User: The target is a histidine phosphatase family protein from a Megaviridae environmental sample: MKIYILRHEDRTMDGTFFSPLTQSGLDNSIKLIEILTTHKIDTIYSSPFIRTLQTVLPYAKSRKLKINVEHCLSEIQHPHLIPVKSYQIDLPQYIAEQFNYNPNYTSYLNPVNHTYPEDEKCVAARVKCFISKLVKEMTDKDNNILIVTHQIVCNCLLKIATKKSSSINIEYSYNYPKGGLTKIFDTDEWIFEPINWKFIMQ

The starting binder is a nanobody: DVQLVESGGGVVQPGGSLRLSCVASGYISRFHLMGWYRQAPGKEREKVAHITSDGRIRYADSAKGRFTISRDESKNTVYLQMNSLRPEDTAAYYCRALDADELTFYWGQGTLVTVSS

Which site are we looking at?

Reply: A target surface made of helical residues from Lys128 to Asp140, plus Ile160 and Lys163, strand residue Phe185, and loop residues Met1, Asp142 and Thr187 to Trp190. Numbering is sequential along each chain, not an antibody scheme. All structures and binding outcomes here come from computation, not measurement.

User: The starting nanobody is the first template, and it has no reliable pose to read contacts from. What does E102S/F105Y in CDR3 do?

Reply: Predicted affinity decreases. This variant has no reliable pose either, so contacts cannot explain why.

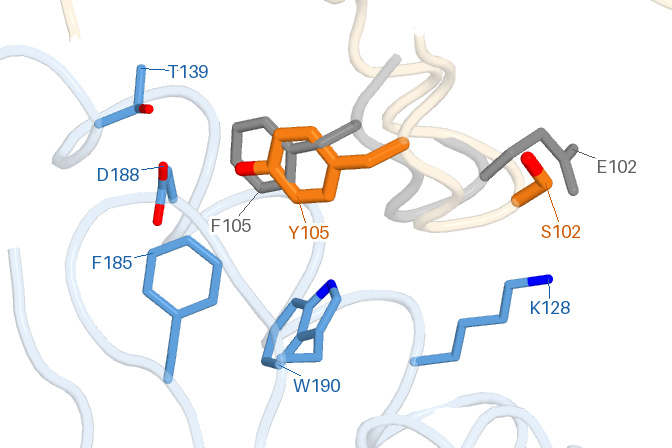
E102S/F105Y near target Lys128, Phe185 and Trp190, with old side chains gray, new ones orange and target residues blue. These views use one predicted model apiece and draw its polar contacts as dashes; the text follows the consensus of the predictions, so the two can differ.

User: What about R58Y/R96S, replacing arginines in CDR2 and CDR3?

Reply: It is predicted to bind more weakly. Two positive charges go, but with the placement still uncertain, neither can be tied to a partner.

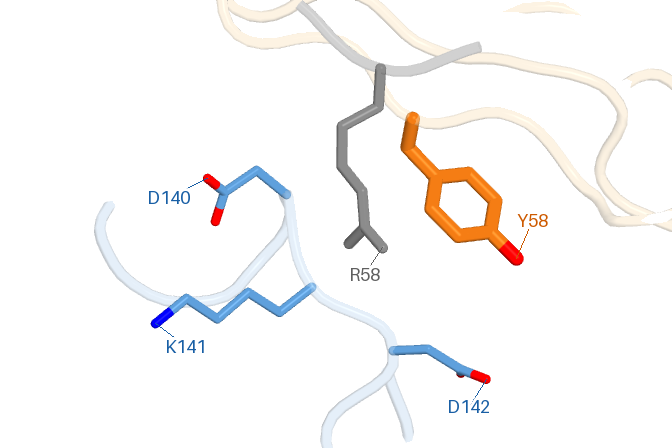
R58Y beside target Asp140, Lys141 and Asp142.

User: And R96L/L98T, both in CDR3?

Reply: The predicted effect is negative. Again no dependable pose suggests a reason, and the starting design remains the template.

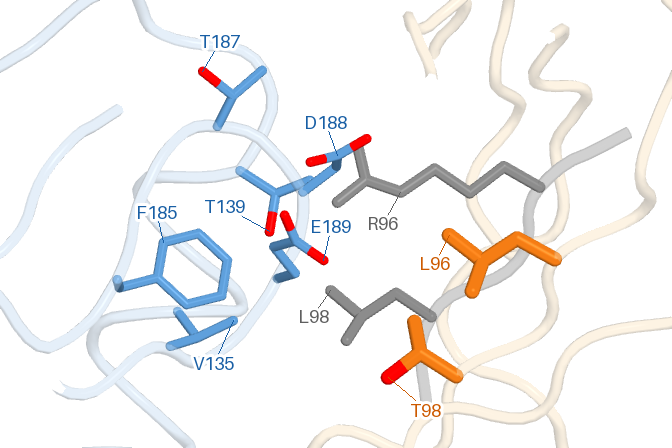
R96L/L98T with target Phe185, Thr187 and Asp188.

User: H32F/F105Y pairs a CDR1 mutation with the tyrosine seen earlier. What happens?

Reply: Predicted affinity increases greatly, and this becomes the template. A defined pose appears, with Phe32 against target Lys136 and Thr139, and Tyr105 against target Phe185, Asp188 and Trp190. Phenylalanine is more hydrophobic than histidine and probably suits this surface better. F105Y did not help alongside E102S, which points toward Phe32, though neither mutation is tested alone.

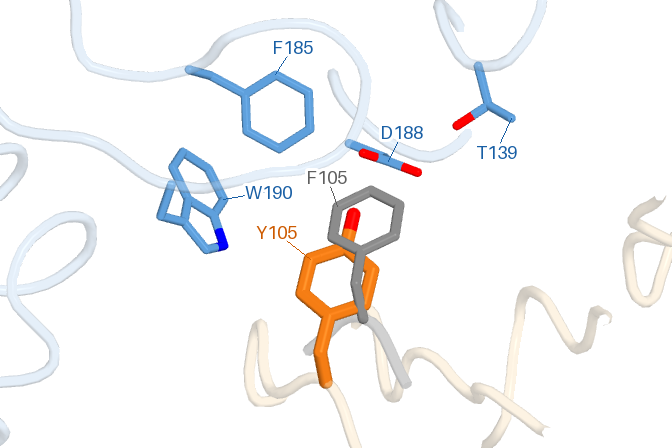
F105Y with target Phe185, Asp188 and Trp190.

User: Next is D54G/E102S. Asp54 in CDR2 has no stable contact, while Glu102 forms a salt bridge with target Lys128.

Reply: This variant is predicted to bind much more tightly and is carried forward. Ser102 only grazes Lys128, but the Gly54 backbone hydrogen-bonds to target Asp140. The pose shifts: binder Phe32 leaves Lys136 for target Val135 and Phe185, binder Leu33 meets target Asp188, and binder His50 lets go of Asp140. Removing a negative charge near Asp140 may let CDR2 settle there, although the two mutations cannot be separated.

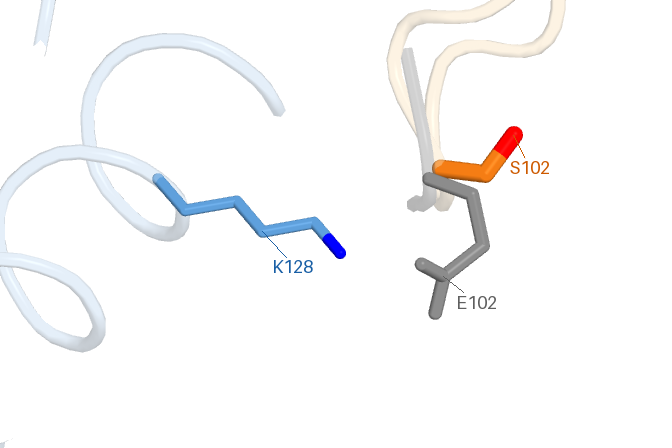
E102S beside target Lys128.

User: How does F32L/S102D/L103E fare? Phe32 contacts target Val135, Thr139 and Phe185, and Ser102 brushes Lys128. Leu103 lies against target Ile131, Ile160 and Trp190, with a backbone hydrogen bond to Trp190.

Reply: By the model, it is far less likely to bind, and the pose becomes unreliable. Glu103 would put a charge among hydrophobic side chains, while Leu32 gives up an aromatic ring. Either could be costly.

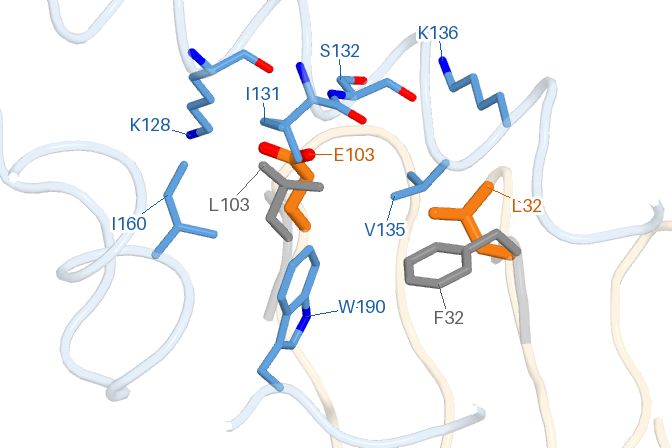
L103E and F32L overlaid on the template pose, with target Ile131, Val135, Ile160 and Trp190.

User: Consider F32W/R58A/S102M. Phe32 and Ser102 have those same contacts, and Arg58 rests on target Thr187.

Reply: Predicted affinity decreases sharply, leaving no trustworthy pose. Tryptophan may be too bulky for the space phenylalanine fills, but the shortened residue 58 or lengthened residue 102 could also be responsible.

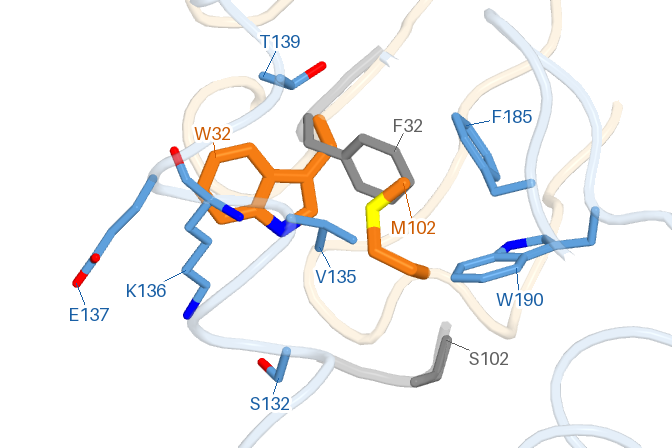
S102M and F32W overlaid on the template pose, with target Ser132, Val135, Thr139 and Phe185.

User: What about F32L/H50N? His50 in CDR2 only lightly touches target Thr187 and Asp188.

Reply: The predicted effect is strongly negative. Leu32 contacts target Val135 and Lys136 but misses Thr139 and Phe185. Asn50 hydrogen-bonds to Asp188, yet binder Tyr37 loses its hydrogen bond and binder Arg96 its salt bridge to that aspartate. The new bond seems a poor trade for those, and leucine apparently cannot span the patch as the ring does.

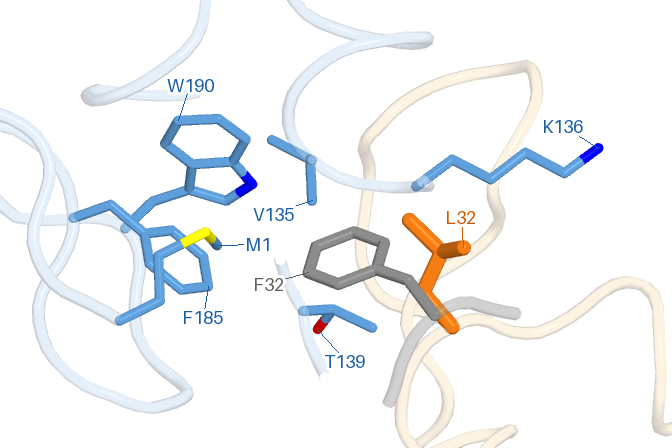
F32L with target Val135, Lys136, Thr139 and Phe185.

User: Now G54V/R58N/S102D. The Gly54 backbone bonds to target Asp140, Arg58 rests on Thr187, and Ser102 skims Lys128.

Reply: It is predicted to bind more weakly. Val54 presses against Asp140 without the hydrogen bond, Asn58 has no lasting contact, and Asp102 forms no salt bridge with Lys128. A branched side chain may hinder the backbone approach that glycine allows, though losing the arginine could matter too.

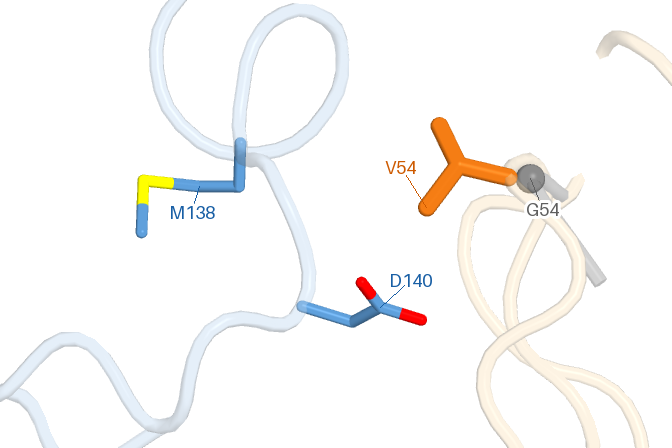
G54V beside target Met138 and Asp140.

User: And S53P/I57T/T104D? Ser53 is at the fringe of target Thr139 and Asp140, while Ile57 and Thr104 have no consistent partners.

Reply: Predicted affinity increases, and all three mutations enter the template. Pro53 packs against Thr139, Asp104 forms a salt bridge with target Lys163, and Thr57 still lacks a partner. Binder Phe32 also gains target Met1 and Trp190, plus a backbone hydrogen bond to Thr139. Proline may stiffen CDR2 while the charge pair secures CDR3, but their shares are unknown.

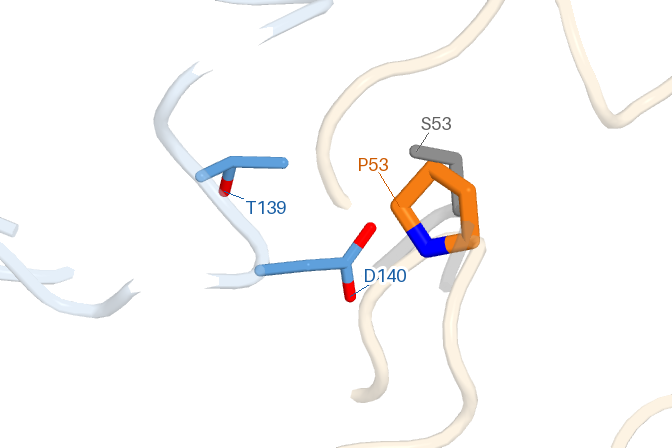
S53P beside target Thr139 and Asp140.

User: What does F32L/D101E do? Phe32 now touches target Met1, Val135, Thr139, Phe185 and Trp190, and Asp101 forms a salt bridge with target Lys136.

Reply: The model makes binding much less likely. Leu32 keeps only Val135, and binder Pro53 loses Thr139. Glu101 makes a backbone hydrogen bond to target Ser132 but no salt bridge, so preserving the charge does not preserve the pairing. Every variant with Leu32 has fallen steeply, suggesting that the ring matters, although each carries other mutations.

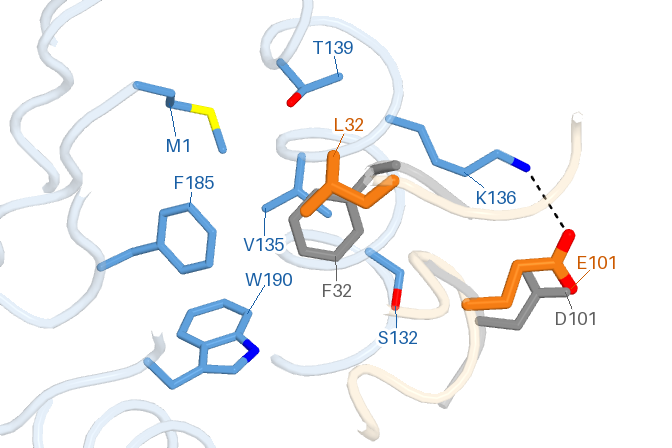
F32L/D101E with target Ser132, Val135, Lys136 and Phe185.

User: Take T52N/L103A. Thr52 hydrogen-bonds to target Asp140, and Leu103 sits among target Ile131, Ile160 and Trp190.

Reply: The predicted effect is negative and large, with no dependable pose left. Alanine would leave that hydrophobic pocket mostly empty. Like the Glu103 variant, this fits a need for a sizeable nonpolar side chain, though Asn52 may also disturb CDR2.

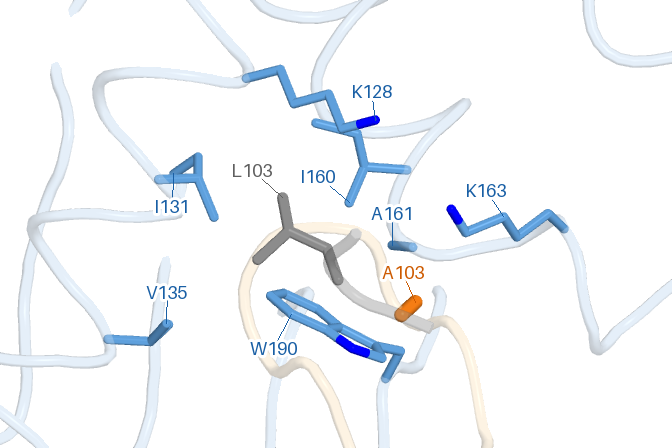
L103A overlaid on the template pose, with target Ile131, Ile160 and Trp190.

User: How about R56K/Y105D? Arg56 packs against target Asp140 and Asp142, bonding to the backbone of the first and forming a salt bridge with the second. Tyr105 lies on target Trp190 and hydrogen-bonds to its backbone.

Reply: Predicted affinity decreases. Lys56 keeps Asp140 but loses Asp142, perhaps because it lacks arginine's broad guanidinium group. Asp105 exchanges Trp190 for a salt bridge with target Lys163. Binder Asp104 already pairs with that lysine, so a second acid probably adds too little to replace the ring.

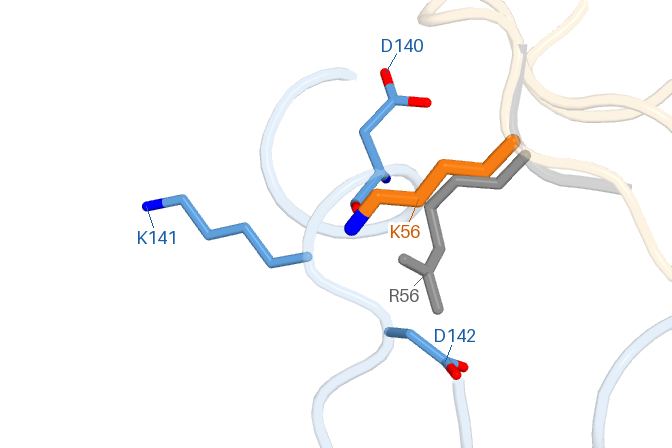
R56K with target Asp140, Lys141 and Asp142.

User: What of A100K/S102T? Ala100 touches target Lys136 and makes a backbone hydrogen bond to Ser132, while Ser102 grazes target Lys128 and Lys163.

Reply: This variant is predicted to bind far more weakly and cannot be placed reliably. Lys100 would bring a long, positive side chain beside Lys136, so repulsion is plausible, but a contribution from Thr102 cannot be excluded.

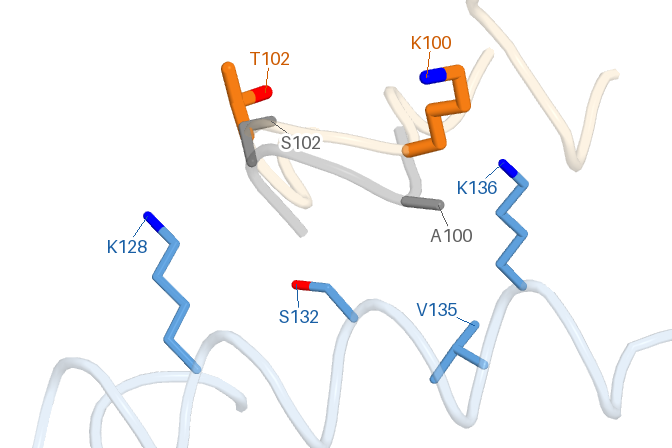
A100K/S102T overlaid on the template pose, with target Lys128, Ser132 and Lys136.

User: And T52S/L98F? Thr52 bonds to target Asp140, and Leu98 rests against target Phe185.

Reply: Predicted affinity decreases markedly. Ser52 keeps the hydrogen bond, and Phe98 reaches target Val135 and Trp190 as well as Phe185. However, binder Phe32 loses Met1, Trp190 and its backbone bond to Thr139. The new ring probably competes for the same patch, so one residue gains contacts at another's expense.

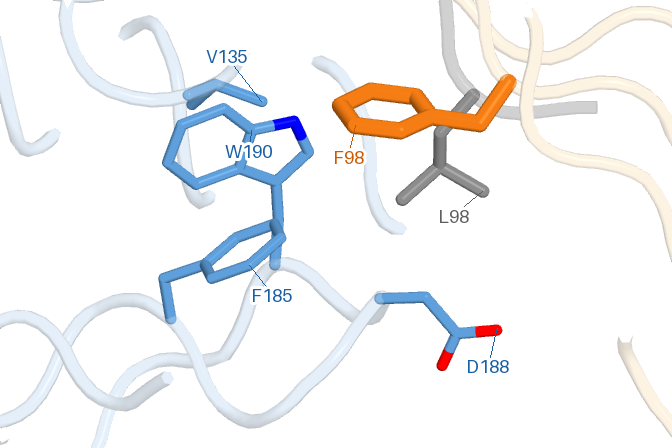
L98F with target Val135, Phe185 and Trp190.

User: What happens with A100W/Y105E? Ala100 sits by target Ser132 and Lys136, and Tyr105 on Trp190.

Reply: It is less likely to bind, by the model. Trp100 keeps the backbone bond and packs against both Ser132 and Lys136, but Glu105 holds no steady contact. Binder Asp101 loses its salt bridge, and the bonds from binder Arg56 to the Asp140 backbone and binder Leu103 to Trp190 disappear. Bulk at 100 may displace CDR3, and again an acid at 105 gives up the Trp190 packing.

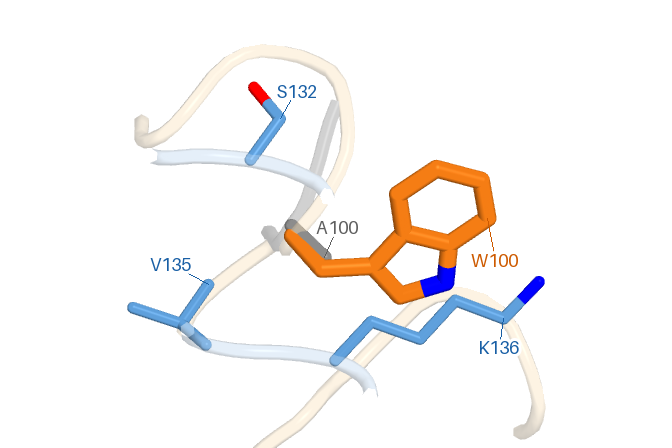
A100W with target Ser132, Val135 and Lys136.

User: Which design is best overall?

Reply: The template carrying H32F/S53P/D54G/I57T/E102S/T104D/F105Y, which has a confidently modelled interface and is predicted to bind much more tightly than the start: DVQLVESGGGVVQPGGSLRLSCVASGYISRFFLMGWYRQAPGKEREKVAHITPGGRTRYADSAKGRFTISRDESKNTVYLQMNSLRPEDTAAYYCRALDADSLDYYWGQGTLVTVSS

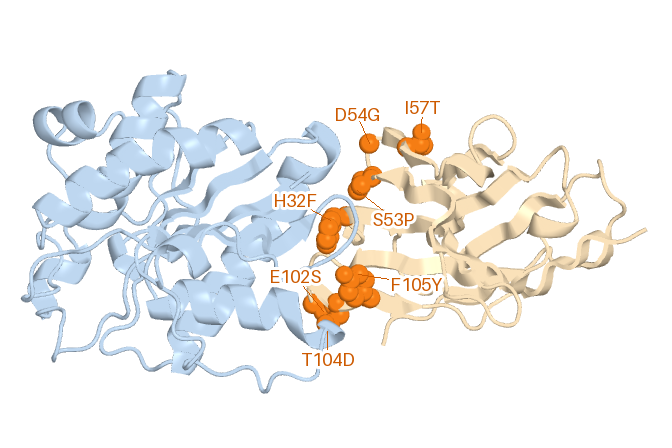
The final complex, with the target pale blue, the binder pale orange and side chains that differ from the start as orange spheres.

User: What does this target want from a binder?

Reply: The predictions favor well-fitted hydrophobic side chains at the center: Phe32 across target Val135, Thr139, Phe185 and Trp190, Leu98 on Phe185, Leu103 among Ile131, Ile160 and Trp190, and Tyr105 on Trp190.

Around them, they favor complementary polar groups. In CDR2, Thr52 and the Gly54 backbone bond to target Asp140, Pro53 rests on Thr139, and Arg56 and Arg58 pair with Asp142. In CDR3, Asp101 and Asp104 pair with target Lys136 and Lys163, and Ala100 fits beside Ser132. Binder Arg96 and framework residues Tyr37 and Lys47 hold target Asp188.

The predictions disfavor leucine or tryptophan at binder position 32, valine at 54, a competing ring at 98, lysine or tryptophan at 100, a tiny or charged residue at 103, and acids at 105. Because the mutations always come in groups, each preference remains an inference.